# Design review: a minibinder for an ImmA/IrrE family metallo-endopeptidase

The target is an ImmA/IrrE family metallo-endopeptidase from Lactobacillales, possibly a single domain of it. The site is mostly helical, with hydrophobic side chains bordered by arginines and a loop.

Target sequence: TFTRTYNALVEICPVPVTVTSIASGANGYYDPTKKEIVLQQHLGEVMTLKVLLHEMTHAMLHPDSQAIFGDDVYSRQEFEAESVAYIVSRHLGLDTSSYSFGYLSSWTKQGEKLEEFTQSLETITKEARTLIEKADHTLSIEKGIQLPQNKFEERLLNAKKKETEVGKSQSNEHK

Starting binder, 80 residues: MSILRIIKLQIGKATLYFYVKQEGDEFTVEDIEIYGEVEDDDVDFIEDLFGIMLAFGFKFSPKSIKKLKELKKKFKESLQ

Backbone model:
Amino acid sequence: TFTRTYNALVEICPVPVTVTSIASGANGYYDPTKKEIVLQQHLGEVMTLKVLLHEMTHAMLHPDSQAIFGDDVYSRQEFEAESVAYIVSRHLGLDTSSYSFGYLSSWTKQGEKLEEFTQSLETITKEARTLIEKADHTLSIEKGIQLPQNKFEERLLNAKKKETEVGKSQSNEHK
Amino acid sequence: MSILRIIKLQIGKATLYFYVKQEGDEFTVEDIEIYGEVEDDDVDFIEDLFGIMLAFGFKFSPKSIKKLKELKKKFKESLQ
Repeated sequence: TFTRTYNALVEICPVPVTVTSIASGANGYYDPTKKEIVLQQHLGEVMTLKVLLHEMTHAMLHPDSQAIFGDDVYSRQEFEAESVAYIVSRHLGLDTSSYSFGYLSSWTKQGEKLEEFTQSLETITKEARTLIEKADHTLSIEKGIQLPQNKFEERLLNAKKKETEVGKSQSNEHK
Repeated sequence: MSILRIIKLQIGKATLYFYVKQEGDEFTVEDIEIYGEVEDDDVDFIEDLFGIMLAFGFKFSPKSIKKLKELKKKFKESLQ
């Protein structure tokens, strides 16, 4: 459920998380000076989790970043955060149809090299797997869920995850 | 002028090689090789990475698409 998932992510998150009214209208942000995440109130459950995942990725991968909109570094960092949030959201069974990857378009049109893209994929892969492992562990402890004891149970759980996620490839076709 | 590139990714116990042809600003995955043990969780993760590469603008050759479909089919059959 939302509350259980939200609490698990906050537990994993390396910085404090506050939900409040953000005057600018932003959905959330990570503040590299204060080392905190602020989430906009009343976003709805799925959007709140997606924004938290995005911002906590910044806290983990870009904790001291001073990059600003318009920089190649900013665009690459947004690509990394959005990609990690997308992968973990799909793992958690969240609706990912609203993911937009608009930062990818901006980054690629400013001449980013394939080597830099490859480095970002490696970073994304490692971070997403780390977050998934931590989330699964925290969620299993909070519920007292017995982890699979044998290969059959493990395959059954993975099949259920796959069925939840199979229809989400269209989520990359945003407006 | 085309340039051949290789993207190497470690996913769990499996190593993926994407053989990429670059023509200007266009990237095409011409082939994919997978070495090592691919686990059930890795299949879903690999599919998500392909989605991200598609969003980035990569194209996938028919050969690459076939290999992805075969990987997914193999795991569907193993659940029976």

All structures here are predictions, and every effect on binding is computed from them, not measured.

At the start, the binder's first helix lays Phe45, Ile52, Met53 and Phe56 against the target, while its first strand covers the target's Leu114, Phe117, Thr118 and Leu121. Each round makes substitutions in the reference, the best binder so far. Substituted residues are always the binder's, and the partners they touch are the target's.

## The strands and acidic edge

Round 1 changes isoleucine 7 to glutamine, valine 20 to tyrosine, leucine 49 to glutamine and phenylalanine 75 to glutamine. Ile7 rests on Phe117 and Thr118, Leu49 grazes Thr125, Phe75 grazes Arg155, and Val20 has no stable partner. The set is predicted to impair binding and is dropped. The binder moves, Gln7 and Gln49 hydrogen-bond to Thr118 and Thr125, and Tyr20 reaches Leu114, but position 7 loses Phe117. The new hydrogen bonds may not repay the cost of burying polar groups.

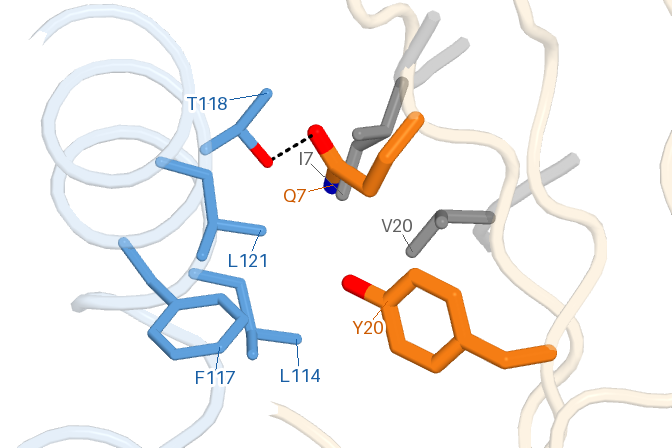
Isoleucine 7 to glutamine and valine 20 to tyrosine, with old side chains gray, new ones orange, and the target's Leu114, Phe117, Thr118 and Leu121 blue. Here and below, any dashes link polar atoms that lie close in one sampled model; some don't hold up in repeat predictions, and the text doesn't count them.

Round 2 changes glycine 24 to glutamate, tyrosine 35 to phenylalanine, glutamate 37 to aspartate and glutamate 47 to aspartate, all without lasting target contacts. Predicted binding is essentially unchanged, so the reference stands. Asp47 forms a salt bridge with Arg90, which perhaps adds little because the binder's Asp48 already pairs with it.

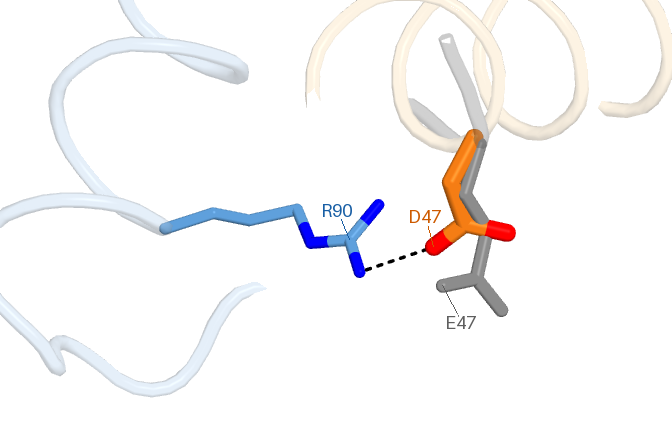
Glutamate 47 to aspartate, with the target's Arg90.

Round 3 changes only glutamate 39 to aspartate, at a loop position with no consistent partner. This is expected to help, and it becomes the reference. Asp39 forms a salt bridge with Lys151, plausibly because the shorter side chain holds its charge in a better place.

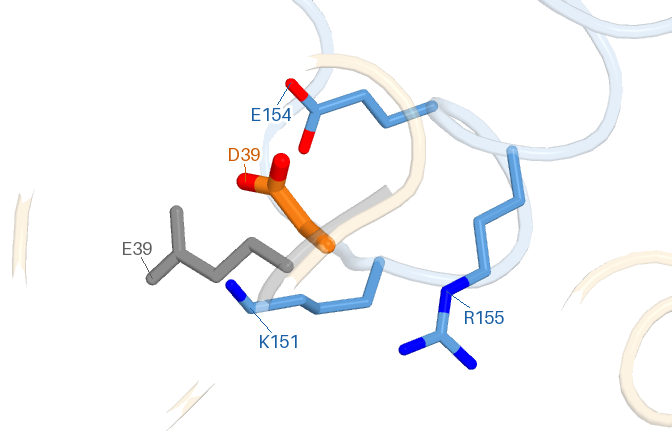
Glutamate 39 to aspartate, with the target's Lys151, Glu154 and Arg155.

## The central helix and neighboring strand

Round 4 changes glutamate 23 to aspartate, glutamate 37 to proline, glycine 51 to valine and alanine 55 to lysine. Only Ala55 has a regular partner, Phe101. The combination is computed to be favorable, and all four are carried forward. Val51 now meets Tyr86, and Lys55 keeps Phe101. As the binder resettles, its Phe56 gains Phe79 and its Glu47 pairs with Arg90. Valine may fill space that glycine left empty, though no substitution is tested alone.

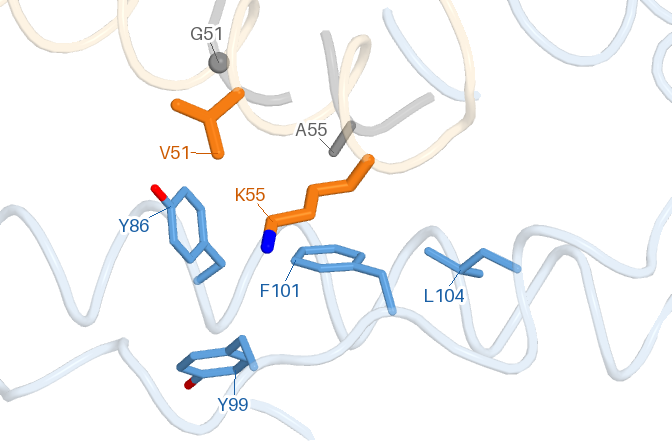
Alanine 55 to lysine and glycine 51 to valine, with the target's Tyr86, Tyr99, Phe101 and Leu104.

Round 5 changes glycine 24 to glutamate, aspartate 48 to asparagine and phenylalanine 56 to alanine. Gly24 is clear of the target, Asp48 lies against Tyr86 and pairs with Arg90, and Phe56 touches Phe79, Trp107 and Phe117. These substitutions are expected to hurt and are not kept. Asn48 offers Arg90 a hydrogen bond in place of a salt bridge, while Ala56 touches Leu104 and Phe117 but loses Phe79 and Trp107. Lost charge and an underfilled pocket are both plausible causes.

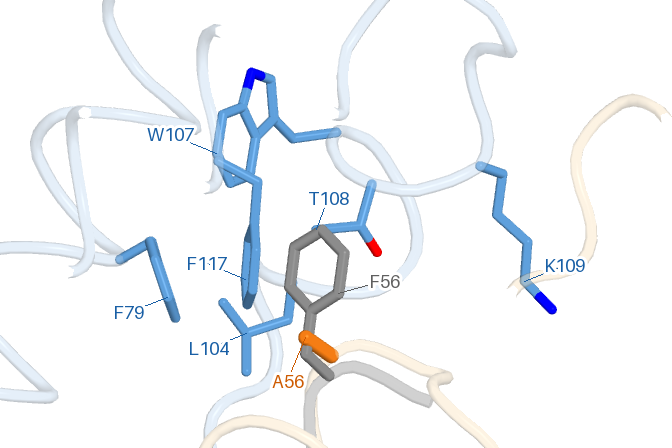
Phenylalanine 56 to alanine, with the target's Phe79, Leu104, Trp107 and Phe117.

Round 6 changes aspartate 42 to tryptophan, phenylalanine 45 to leucine and glutamate 47 to asparagine. The acids pair with Arg129 and Arg90 respectively, and Phe45 spans Ile87, Thr125, Ala128 and Arg129. The result is computed to be unfavorable, leaving the reference in place. In a shifted complex, Trp42 lies on Thr125 and Arg129, Leu45 retains only Thr125, and Asn47 just brushes Arg90. The binder's Asp41 takes up Arg129, apparently without making up for the lost pairing and packing.

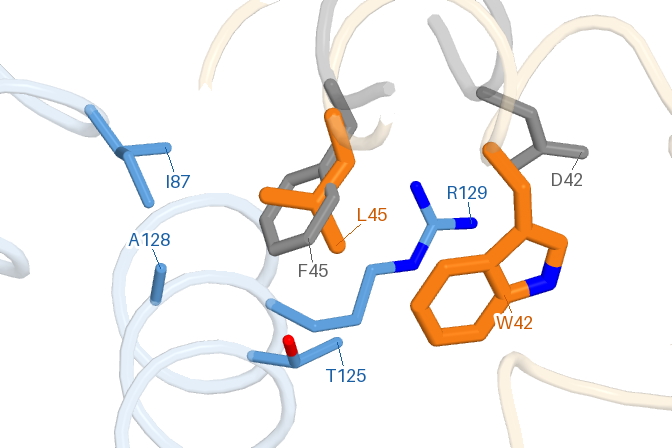
Phenylalanine 45 to leucine and aspartate 42 to tryptophan, with the target's Ile87, Thr125, Ala128 and Arg129.

Round 7 changes isoleucine 7 to phenylalanine, where the isoleucine contacts Phe117 and Thr118. This alone is predicted to impair binding and is discarded. The binder moves, and Phe7 touches Leu114 and Thr118 but not Phe117. Glutamine lost the same partner, suggesting that this spot needs isoleucine's shape as well as its hydrophobicity.

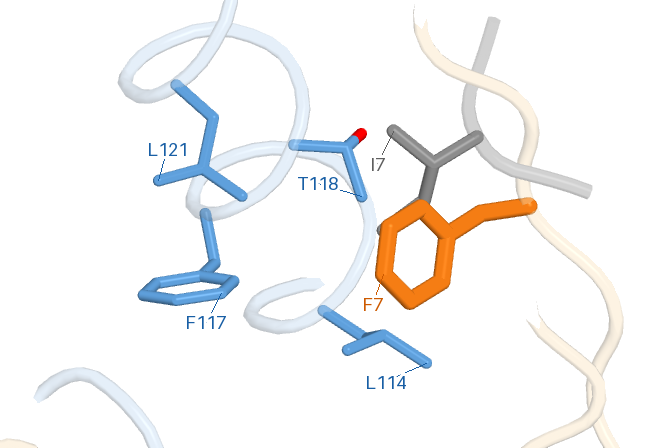
Isoleucine 7 to phenylalanine, with the target's Leu114, Phe117, Thr118 and Leu121.

## The second helix and hydrophobic patch

Round 8 changes leucine 79 to glutamine, a second-helix position with no persistent contact in the reference. The computed effect is neutral, and leucine stays. Although the binder shifts, Gln79 also finds no partner, which probably explains the tolerance.

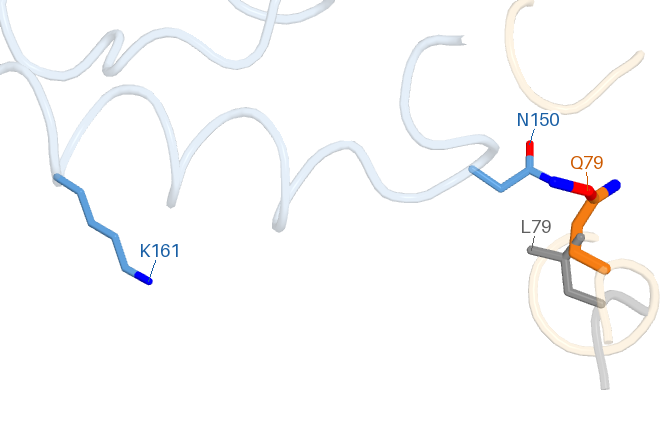
Leucine 79 to glutamine, with the target's Asn150 and Lys161.

Round 9 changes aspartate 42 to asparagine, phenylalanine 58 to tyrosine and leucine 79 to isoleucine. Asp42 pairs with Arg129, Phe58 covers Leu114 and Phe117, and Leu79 is free. The trio is expected to hurt and is set aside. Asn42 keeps only a hydrogen bond to Arg129, Tyr58 loses Leu114, and Ile79 remains unengaged. Either the missing charge or a hydroxyl beside the hydrophobic patch could be responsible.

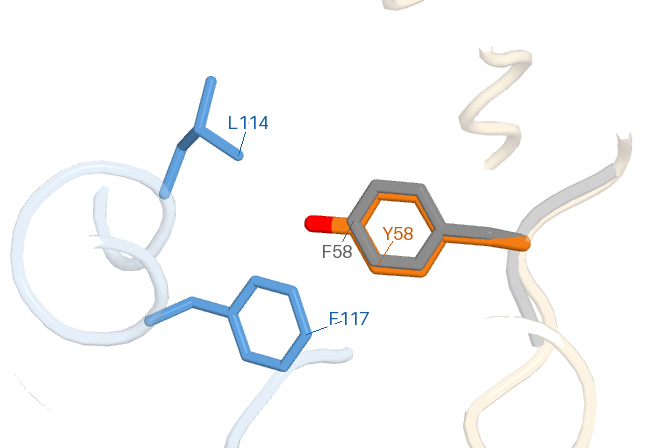
Phenylalanine 58 to tyrosine, with the target's Leu114 and Phe117 and the old binder superimposed on the new pose.

Round 10 changes aspartate 25 to threonine, aspartate 42 to glutamine, methionine 53 to tyrosine and phenylalanine 56 to methionine. Asp25 has no partner, Asp42 pairs with Arg129, Met53 touches Phe117 and Leu121, and Phe56 touches Phe79, Trp107 and Phe117. Together they are predicted to impair binding severely, and none is kept. Thr25 skims Lys109, Gln42 loses Arg129, and Tyr53 keeps methionine's partners. Met56 meets Phe79, Phe101, Leu104 and Thr108 in a displaced binder. The lost salt bridge and tyrosine's bulk are possible causes, but the effects cannot be separated.

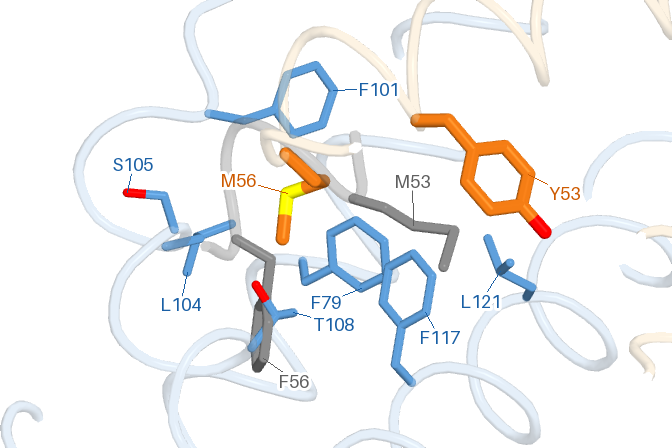
Phenylalanine 56 to methionine and methionine 53 to tyrosine, with the target's Phe79, Phe101, Leu104, Phe117 and Leu121.

Round 11 changes lysine 69 to glutamate, another second-helix position without a regular partner. Binding is expected to stay about level, and the reference is retained. Glu69 makes no lasting contact either, so the reversed charge seems to matter little in this pose.

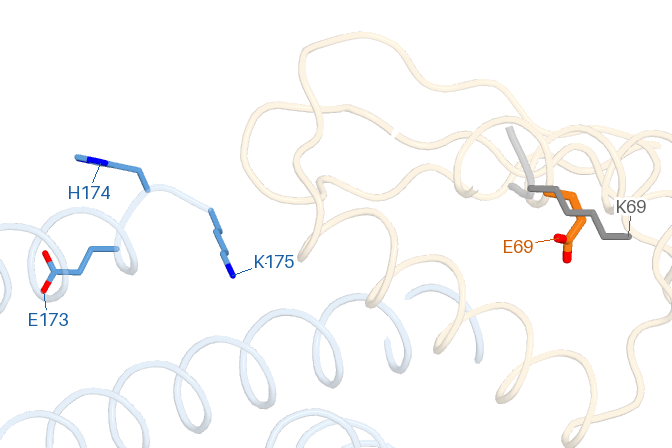
Lysine 69 to glutamate, with the target's Glu173, His174 and Lys175.

## Both ends of the central helix

Round 12 changes glutamate 47 to tryptophan, at a position paired with Arg90. No appreciable change in binding is predicted, and glutamate stays. Trp47 does not engage the target. As in round 2, this salt bridge looks dispensable, perhaps because the binder's Asp48 also serves Arg90.

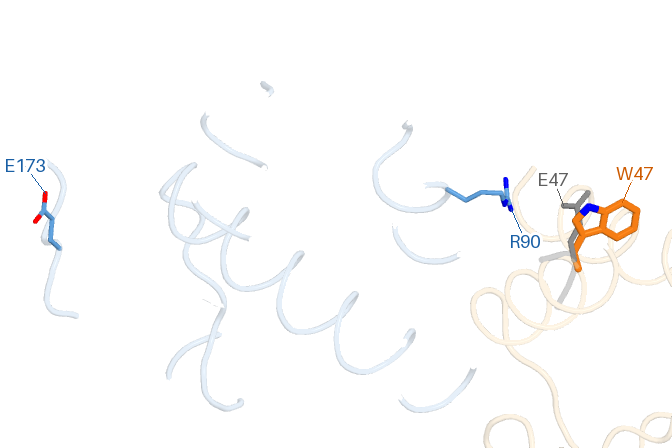
Glutamate 47 to tryptophan, with the target's Arg90 and Glu173.

Round 13 changes isoleucine 11 to lysine, phenylalanine 56 to tyrosine and glutamine 80 to leucine. Ile11 lightly touches Thr125 and Arg129, Phe56 meets Phe79, Trp107 and Phe117, and Gln80 is free. The set is computed to be strongly unfavorable and is dropped. Lys11 brings positive charge close to Arg129, the binder moves, and its Asp42 and Phe45 both lose that arginine. Tyr56 touches Phe79 and Leu104, losing Trp107 and Phe117. Repulsion is a likely contributor, and tyrosine's hydroxyl may be another.

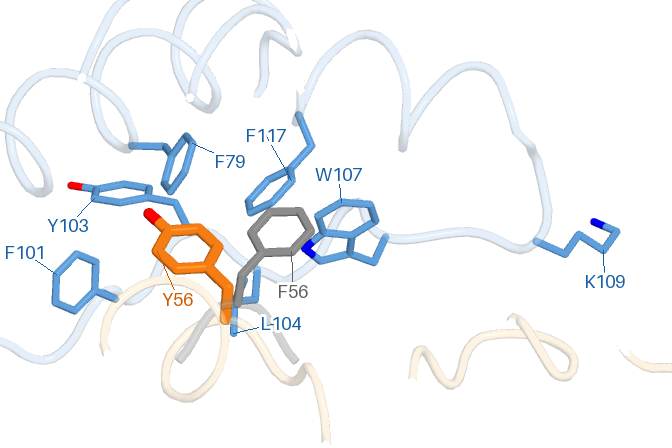
Phenylalanine 56 to tyrosine, with the target's Phe79, Leu104, Trp107 and Phe117.

Round 14 changes phenylalanine 45 to isoleucine, phenylalanine 56 to methionine and phenylalanine 60 to isoleucine. Phe45 spans Ile87, Thr125, Ala128 and Arg129, Phe56 has the partners just described, and Phe60 has none. This combination is predicted to improve binding and becomes the reference. Ile45 keeps Thr125 and Arg129. Met56 contacts Phe79, Leu104 and Phe117, and its backbone hydrogen-bonds to that of Leu104. The repositioned binder also brings its Phe27 to Leu104 and its Asp39 to Arg129. Slimmer side chains may allow better seating, but Met56 also appears in round 10, so any benefit probably depends on its neighbors.

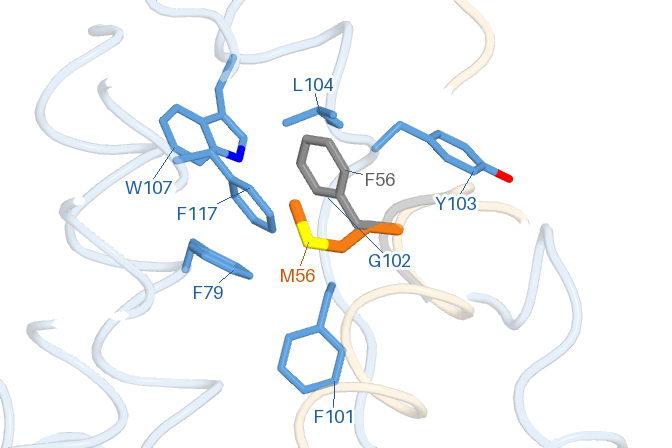
Phenylalanine 56 to methionine, with the target's Phe79, Leu104, Trp107 and Phe117 and the old binder superimposed on the new pose.

Round 15 changes aspartate 40 to asparagine, isoleucine 45 to methionine, leucine 49 to lysine and methionine 53 to leucine. Asp40 brushes Lys143 and Gly144, Ile45 touches Thr125 and Arg129, Leu49 touches Thr125, and Met53 touches Phe117. These are expected to hurt considerably and are discarded. Asn40 has no partner, Met45 trades Arg129 for Ile87, and Leu53 keeps Phe117. Lys49 lies against Leu121 and hydrogen-bonds to Thr125, while the binder's Asp39 and Phe27 lose their round 14 gains. Partly burying lysine's charge is a plausible cost.

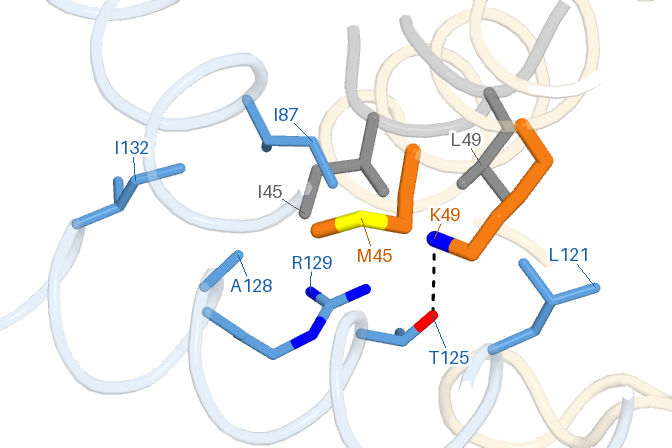
Isoleucine 45 to methionine and leucine 49 to lysine, with the target's Ile87, Leu121, Thr125 and Arg129.

## The whole interface

The best design is the round 14 reference, carrying the substitutions from rounds 3, 4 and 14. Its interface is confidently modelled, and its predicted binding is far better than the starting binder's.

Final sequence: MSILRIIKLQIGKATLYFYVKQDGDEFTVEDIEIYGPVDDDDVDIIEDLFVIMLKMGFKISPKSIKKLKELKKKFKESLQ

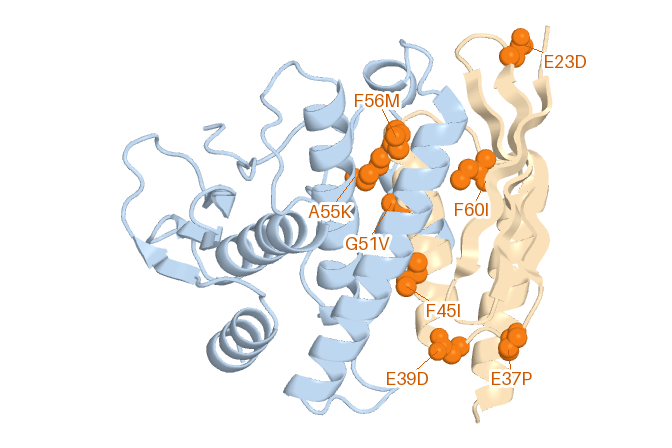
The final complex, with the target pale blue, the binder pale orange and side chains that differ from the start as orange spheres.

The predictions favor a hydrophobic helix face, with binder Val51 and Ile52 against the target's Tyr86, Met53 and Met56 at Phe117, and Ile45 and Leu49 along Thr125. Binder Ile7, Phe27 and Phe58 extend that cover across the target's Leu104, Leu114 and Phe117. In the final model, binder Phe50, Leu54, Ile65 and Leu68 also engage the target's helix around Phe152 and Leu156, though none is varied here.

At the rim, they favor acids facing arginines: binder Asp39 and Asp42 for the target's Arg129, and Asp44 and Asp48 for Arg90. Binder position 47 looks more tolerant, at least before round 14.

They disfavor phenylalanine at binder position 7. With less certainty, because the substitutions come in groups, they also disfavor polar side chains at 7 or 49, alanine at 56, tyrosine at 53, 56 or 58, loss of the acid at 42 or 48, and positive charge near the target's Arg129.